Substitutions in a minibinder against a Chloroflexota PD(D/E)XK endonuclease domain-containing protein

Target sequence: MPAHRDSFQLGRRAEDLFAAAARSRGWTVMPAPKEADIHEHWDFEIRKDGYARKVEVKAMKRESRSDERLNPEWVWIEFRNVRGEAGWLFGKANWIAFETADSFLVIDRHDLYQFVRRAVDRAARVESAREAKYKTYTRKGRPDQIAQIRLEDLRKIKKEEWTK

Starting minibinder, 79 residues: MYRIKAEDLEYLLAVLKQLGRTSADAKEAYEEMTAKYAESGGAARVELTADDVDQLQHVLYALTDDKRVKAILKKVMRQ

In silico complex, binder last:
Amino acid sequence: MPAHRDSFQLGRRAEDLFAAAARSRGWTVMPAPKEADIHEHWDFEIRKDGYARKVEVKAMKRESRSDERLNPEWVWIEFRNVRGEAGWLFGKANWIAFETADSFLVIDRHDLYQFVRRAVDRAARVESAREAKYKTYTRKGRPDQIAQIRLEDLRKIKKEEWTK
Amino acid sequence: MYRIKAEDLEYLLAVLKQLGRTSADAKEAYEEMTAKYAESGGAARVELTADDVDQLQHVLYALTDDKRVKAILKKVMRQ
């Protein structure tokens, strides 16, 4: 079973770091209402010079706690969440900010969707996380549908990279 | 594979057509789903791939708050 669980503490830490990175770059940062966070998949609205963006922050997955200085090779993309509803790929965020060891990769969500549509074989269904590289991981009795892509894929499509 | 009632797909097509006047993504979805609808030959239910459902979600959740659209997509996604 892949560990697609949103650890509250890791998610909150990544959000705090992102907010600080955004503020240091002149953005005002407003947390999303609880309802929007849950149902629309964005954590912040950030604003600069009359320009506003809704941002979903995705914390870095760690194989062990000692690996905080190492970037993961693979990142999870969520088509369906654990409730069987639209995953965060299909939320209302303009940007997805993926945490790395040193930075956030700031990615236009539409660009991410287009990349994922080309790269992930949605017809291929696999039953182990290890096999779910560019393929849909599904579990018996669970409605979630997720797949892995490489972190380097995100680097190729990022709009910006914001150091922590 | 997913299945959608022909009536529900007709509703989504009407919405996509309207949105397609100002959104290239909606126009693309409209054209692709129209082809699927035509290929169904009047069947009561139309088959959709996971890619089709992803595309509908991508376009419709972003561009409309229509409650009937949300209800249709929720039914399809529960499959």

The site on the target combines a hydrophobic patch, formed by Ala86, Phe90 and Tyr113 beside His110, with a basic rim of Arg80, Lys92, Arg117 and Arg122. The binder lays its third helix across the patch and meets the rim with acidic side chains, helped by its first strand and helices 2 and 4. All structures and effects described here come from a structural model, so they are plausible predictions that no experiment has verified.

Each variant is built on the current lead, initially the starting design. Substituted residues always belong to the binder, and the partners they touch to the target.

1. Ala50 to Tyr changes a helix 3 residue that rests against the target's Arg122. The substitution is predicted to be severely damaging. The binder no longer finds a reliable pose, possibly because a phenol ring cannot fit where a methyl group sat.

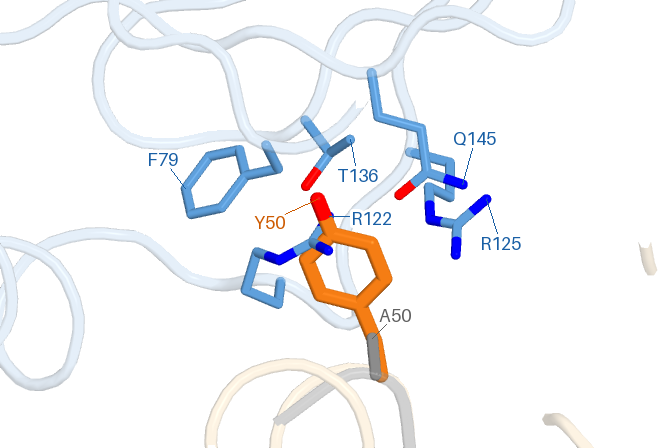
Ala50 to Tyr, laid onto the earlier pose, with the old side chain gray, the new one orange and target residues including Phe79, Arg122 and Arg125 blue. Here and below, any dashes link polar atoms that lie close in one sampled model; the text goes by what most predictions agree on, which may be fewer bonds.

2. Asp54 to Ile is paired with Met77 to Tyr. Asp54, on helix 3, forms salt bridges with the target's Arg80 and Arg122 and touches Phe90, while Met77, on helix 4, lies against Arg80 and Ala86. Predicted binding is greatly reduced, and the placement of the binder becomes uncertain. Depriving two arginines of their counter-charge is a likely cost, although the tyrosine may contribute.

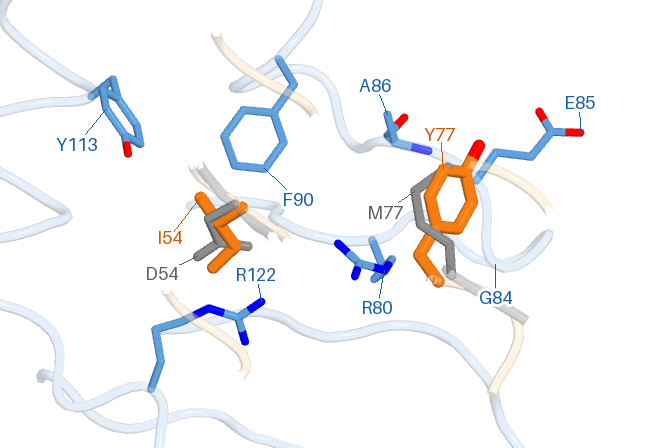
Asp54 to Ile and Met77 to Tyr, overlaid on the earlier pose near target Arg80, Ala86, Phe90 and Arg122.

3. His58 to Phe replaces a helix 3 imidazole that contacts the target's Phe90, His110 and Tyr113 and hydrogen-bonds to His110. This variant is predicted to bind much more tightly and becomes the current lead. The phenyl ring gives up the hydrogen bond but keeps all three neighbors and adds Arg109, so it probably fills this partly aromatic pocket more fully. Elsewhere, binder Tyr2 and Met77 gain hydrogen bonds to Arg80, while the salt bridges from Asp51 to Arg117 and from Asp54 to Arg80 are lost.

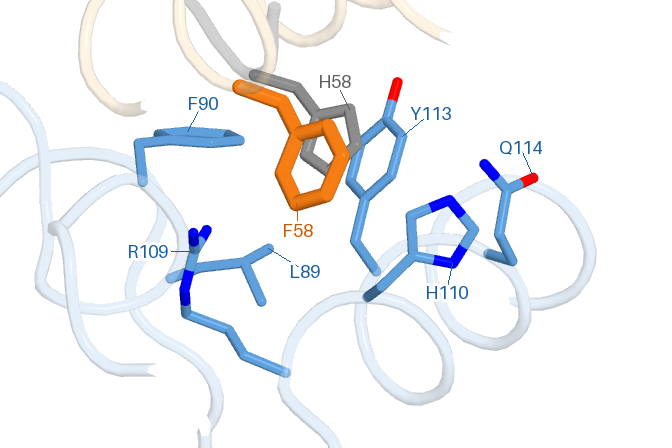
His58 to Phe among target Phe90, Arg109, His110 and Tyr113.

4. Phe58 to Ile puts a branched aliphatic side chain in place of the ring between the target's Phe90, Arg109, His110 and Tyr113. Predicted binding is sharply reduced. No dependable pose emerges, which suggests that the pocket needs the reach and flat face of a ring, and that hydrophobicity alone is insufficient.

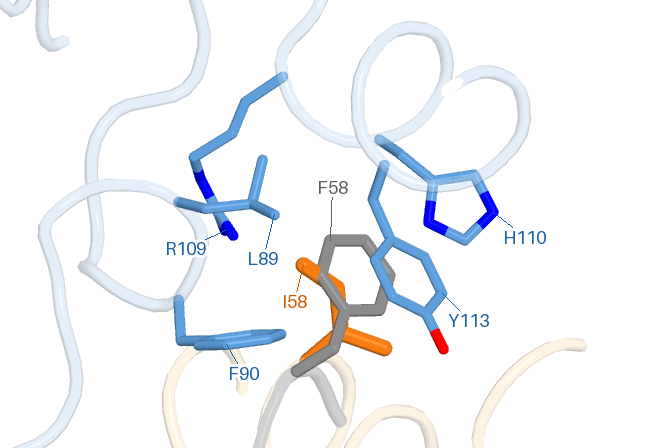
Phe58 to Ile beside target Leu89, Phe90, Arg109, His110 and Tyr113.

5. Gln57 to Leu comes with Lys74 to Asn. Gln57, on helix 3, leans on the target's Phe90, whereas Lys74, on helix 4, has no lasting partner. The pair is predicted to be advantageous, and both are carried forward. Leu57 touches Ala86 as well as Phe90, and binder Asp54 regains Arg80 as Tyr2 and Met77 lose their hydrogen bonds to it. Better coverage of the nonpolar patch is a plausible reason, but Asn74, though it makes no steady contact, cannot be ruled out.

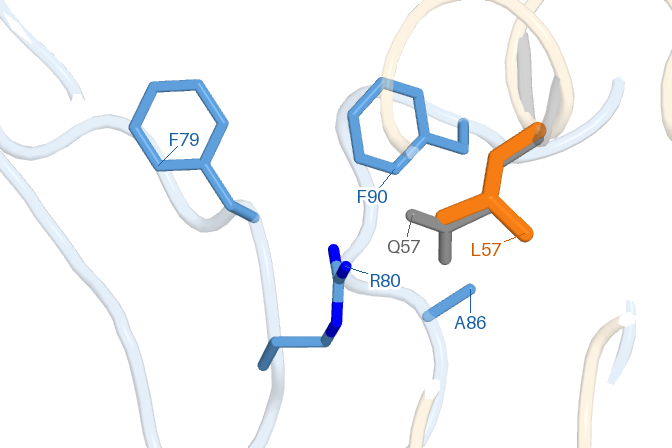
Gln57 to Leu with target Phe79, Arg80, Ala86 and Phe90.

6. This variant combines Glu32 to Gln, Phe58 to Ile and Asp65 to Phe. Glu32, on helix 2, pairs with the target's Arg117, Phe58 fills the pocket, and Asp65, in the loop after helix 3, pairs with Lys92. It is predicted to bind far more weakly. Gln32 disengages, Ile58 reaches only Phe90 and Tyr113, and Phe65 merely lies against Lys92. Binder Asp54 also loses Arg80, so missing salt bridges probably compound an underfilled pocket.

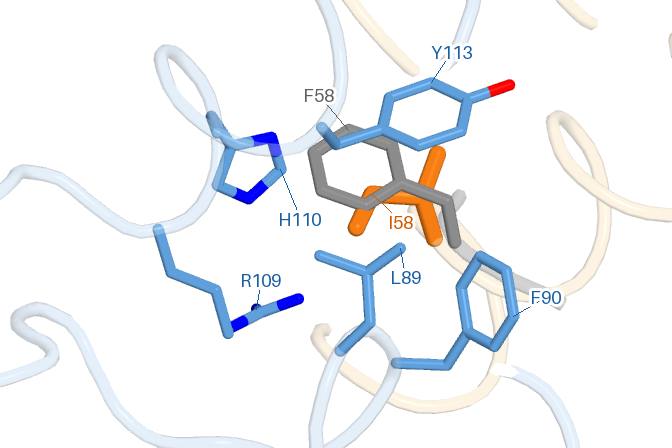
Phe58 to Ile, with target Phe90, Arg109, His110 and Tyr113 around it.

7. Glu32 to Arg, Leu57 to Val and Phe58 to Leu alter the bridge to the target's Arg117, the contact with Ala86 and Phe90, and the pocket ring, respectively. Together they are predicted to be very damaging. Arg32 brings positive charge close to Arg117, Val57 misses Ala86, and Leu58 misses Arg109 and His110. Repulsion and thinner packing seem to outweigh new salt bridges from binder Asp51 to Arg117 and from binder Arg78 to Glu85.

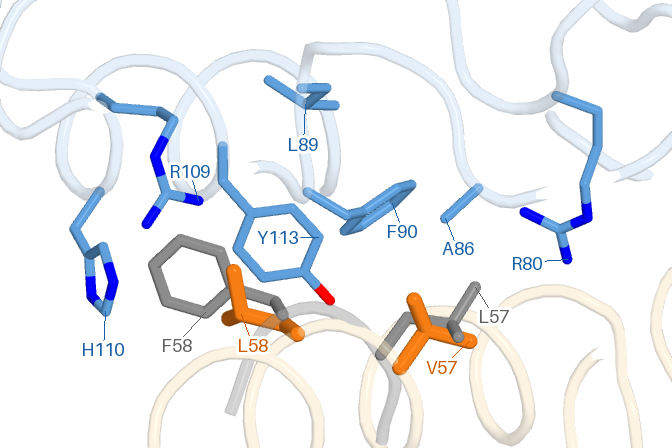
Phe58 to Leu and Leu57 to Val against target Ala86, Phe90, His110 and Tyr113.

8. Asp54 to Ile and Leu57 to Glu exchange the character of two helix 3 positions: the acid held by the target's Arg80 and Arg122, and the leucine on Ala86 and Phe90. Predicted binding is much reduced. The binder docks differently, with Ile54 against Phe90, His110 and Tyr113, and Glu57 bonded to Tyr113 and Arg117. The order of charged and nonpolar residues along the helix appears to set its position on the target.

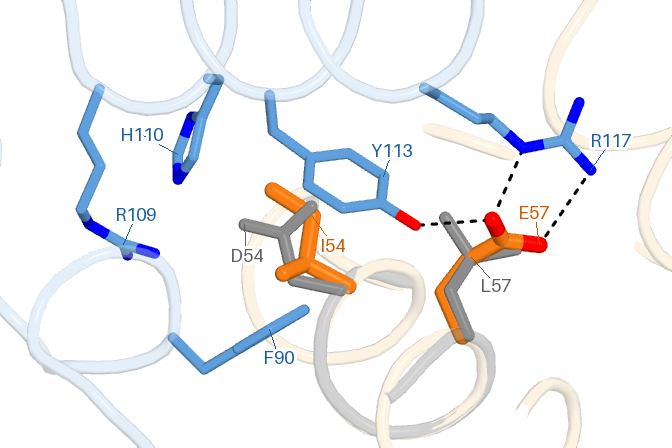
Asp54 to Ile and Leu57 to Glu, with the old binder laid onto the new pose, near target Phe90, His110, Tyr113 and Arg117.

9. Gln55 to Asp accompanies Phe58 to Ile. Gln55, on helix 3, only grazes the target's Tyr113 and Arg117, while Phe58 occupies the pocket. The variant is predicted to bind more weakly. Asp55 hydrogen-bonds to Tyr113 and joins binder Asp51 in bridging to Arg117, which releases Glu32, but Ile58 again falls short of Arg109 and His110. The added polar contacts may partly offset the loss of the ring.

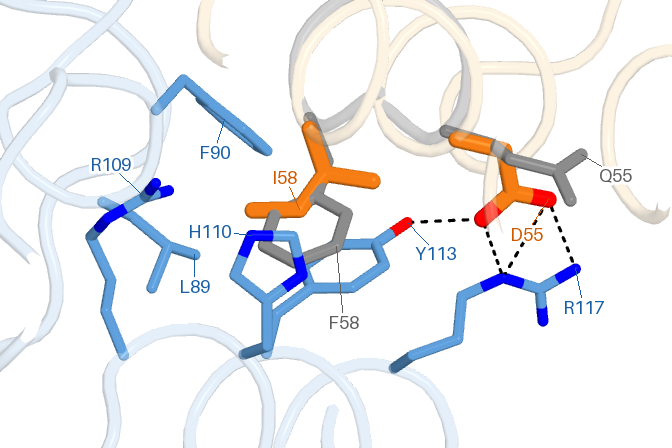
Phe58 to Ile and Gln55 to Asp facing target Phe90, His110, Tyr113 and Arg117.

10. Glu32 to Met, Asp54 to Gln and Asp65 to Glu change three acids: the first pairs with the target's Arg117, the second with Arg80 and Arg122, and the third with Lys92. The combination is predicted to be highly damaging and yields no trustworthy pose. Neutralizing two acids that face a basic rim is a reasonable explanation, though the individual effects cannot be separated.

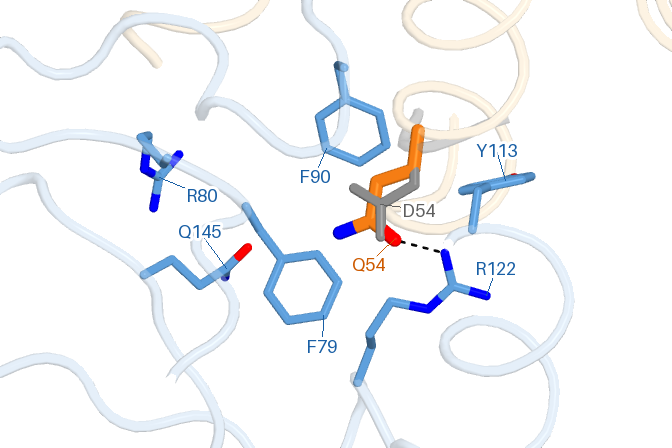
Asp54 to Gln near target Arg80, Phe90, Tyr113 and Arg122.

11. Ala29 to Leu, Glu32 to Ala and Phe58 to His are made together. Ala29, on helix 2, has no regular target contact, Glu32 bridges to Arg117, and Phe58 sits among Phe90, Arg109, His110 and Tyr113. Predicted binding is improved, and all three enter the current lead. His58 keeps a ring against Phe90, His110 and Tyr113 while hydrogen-bonding to both Arg109 and His110. Binder Asp51 takes over the bridge to Arg117, and Asp54 and Gln55 gain contacts with Tyr113. Neither Leu29 nor Ala32 engages the target, but they may adjust how the binder's helices settle. That could explain why histidine serves well here although phenylalanine was favored in the starting background.

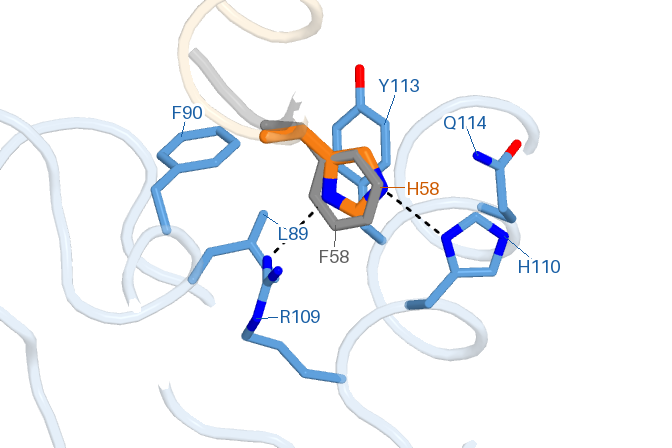
Phe58 to His amid target Phe90, Arg109, His110 and Tyr113.

12. Ala50 to Glu, Asp54 to Leu and Tyr61 to Asp span helix 3. Ala50 touches the target's Arg122, Asp54 bridges Arg80 and Arg122, and Tyr61 rests on Ala86 with a backbone hydrogen bond to Lys92. The variant is predicted to bind much more weakly. Without a reliable pose the cause is unclear, but removing both the central acid and an aromatic contact is probably costly.

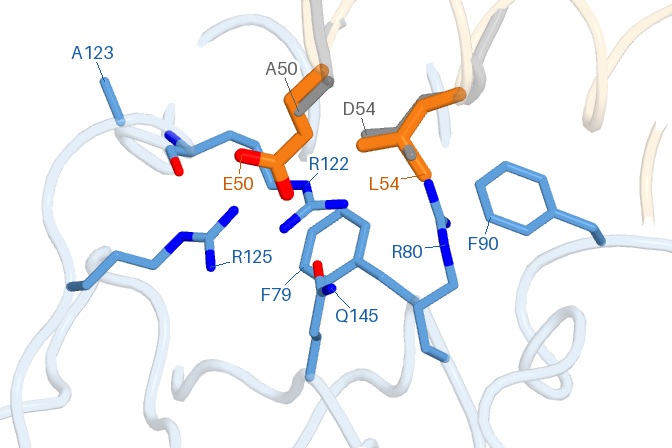
Asp54 to Leu and Ala50 to Glu, superposed on the earlier pose near target Arg80, Phe90, Arg122 and Arg125.

13. Leu57 to His and Leu63 to Val replace two helix 3 leucines, one covering the target's Ala86 and Phe90, the other just brushing Lys92. Predicted binding is strongly reduced. His57 keeps the same neighbors and Val63 has no steady partner, while binder Asp54 loses its bridge to Arg80, and Asp25 and His58 lose hydrogen bonds to His110 and Arg109, respectively. A polar ring may suit the patch poorly, or the shorter valine may disturb the binder's own packing.

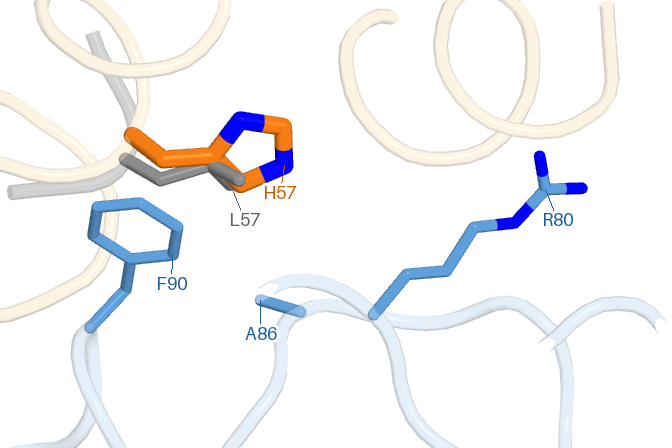
Leu57 to His beside target Arg80, Ala86 and Phe90.

14. His58 to Arg is combined with Ala62 to Asn and Met77 to Phe. His58 holds the pocket, Ala62 on helix 3 skims the target's Gly91, Lys92 and Arg109, and Met77 lies on Arg80, Glu85 and Ala86. The set is predicted to be severely damaging, and the binder has no well-defined placement. Arginine would bring positive charge next to Arg109, and the other two larger residues may crowd the interface.

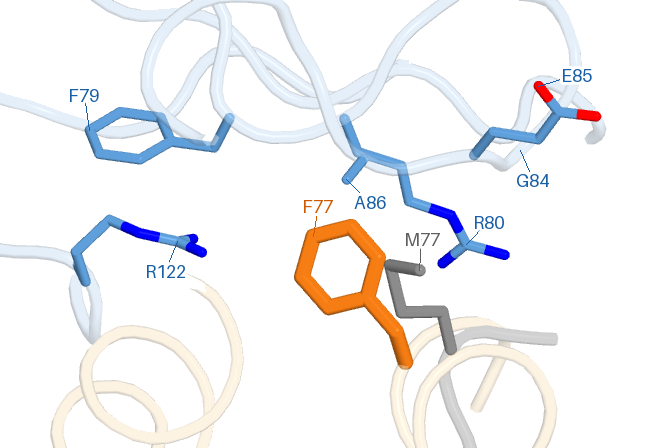
Met77 to Phe near target Arg80, Gly84, Glu85 and Ala86.

15. Asp51 to Tyr replaces the helix 3 acid paired with the target's Arg117, and Lys70 to Leu changes a helix 4 residue in glancing contact with the target's His39. This variant is predicted to bind far more weakly. Tyr51 lies against Arg117 and hydrogen-bonds to it, but binder Gln55 loses its bond to that arginine and Asp25 its bond to His110. With Glu32 already gone, Arg117 has no salt bridge left, which may account for much of the loss.

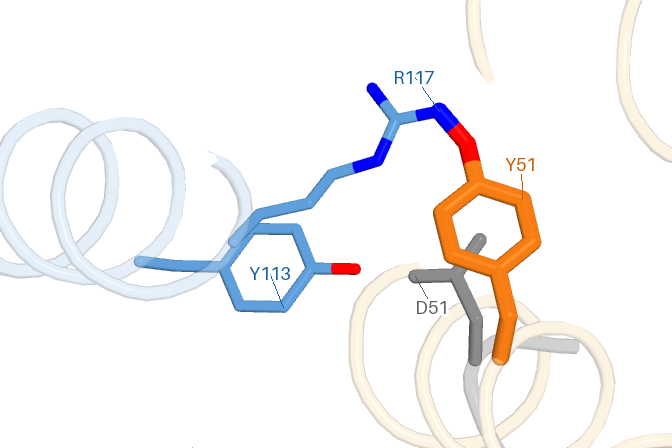
Asp51 to Tyr with target Tyr113 and Arg117.

16. Asp51 to Gln, Gln55 to Leu and Asp65 to His affect the bridge to the target's Arg117, hydrogen bonds to Tyr113 and Arg117, and the bridge to Lys92, respectively. Predicted binding is greatly reduced. Gln51 bonds to the backbone of Arg117 and touches Arg122, Leu55 rests on Tyr113, and His65 hardly reaches Lys92. These contacts are apparently poor replacements for two salt bridges, even though Asp65 had been close to the like-charged Glu40 of the target.

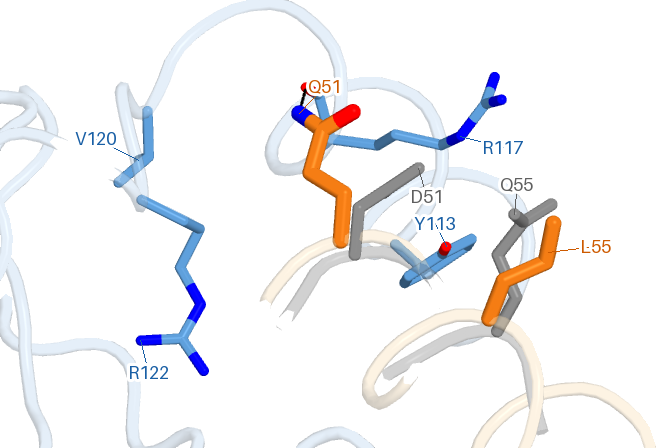
Gln55 to Leu and Asp51 to Gln alongside target Tyr113, Arg117, Val120 and Arg122.

17. Asp54 to Met, Asp65 to Glu and Asn74 to His change the partner of the target's Arg80 and Arg122, the partner of Lys92, and a residue only lightly touching Glu85. They are predicted to be very damaging. The binder shifts to another pose, with Met54 on Arg80, Ala86 and Phe90, His74 on His110, and Glu65 unpaired. Loss of the charge at position 54 is again a likely contributor.

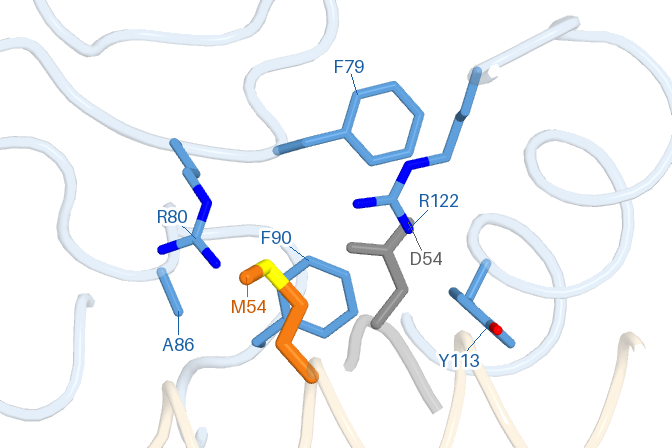
Asp54 to Met among target Arg80, Ala86, Phe90 and Arg122.

The best design is variant 11, which is predicted to bind much more tightly than the start and has a confidently modelled interface. It carries Ala29 to Leu, Glu32 to Ala, Gln57 to Leu and Lys74 to Asn, with position 58 back at its original histidine.

Final sequence: MYRIKAEDLEYLLAVLKQLGRTSADAKELYEAMTAKYAESGGAARVELTADDVDQLLHVLYALTDDKRVKAILNKVMRQ

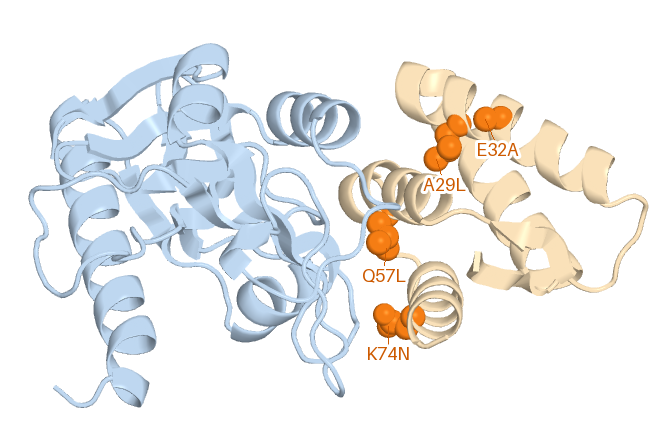
The final complex, with the target pale blue, the binder pale orange and side chains that differ from the start as orange spheres.

Against this target, the predictions favor a helix that covers the patch around Phe90 and offers acids to the basic rim. Binder position 58 does best with a flat ring that reaches the target's Arg109 and His110, either phenylalanine or, alongside Leu29 and Ala32, histidine. Leucine is the favored residue at 57, spanning the target's Ala86 and Phe90, with binder Tyr61 and Met77 completing the cover over Ala86.

Around that core, the preferred arrangement pairs binder Asp54 with Arg80 and Arg122, Asp51 with Arg117, and Asp65 with Lys92, while Gln55 hydrogen-bonds to Tyr113 and Arg117. Every variant lacking Asp54 is predicted to bind far more weakly, although each carries other substitutions too. Glu32 appears dispensable when Asp51 serves Arg117. The predictions argue against a bulky ring at 50, aliphatic side chains at 58 and, less directly, polar residues at 57, positive charges facing the target's arginines, and trading the remaining salt bridges for neutral contacts.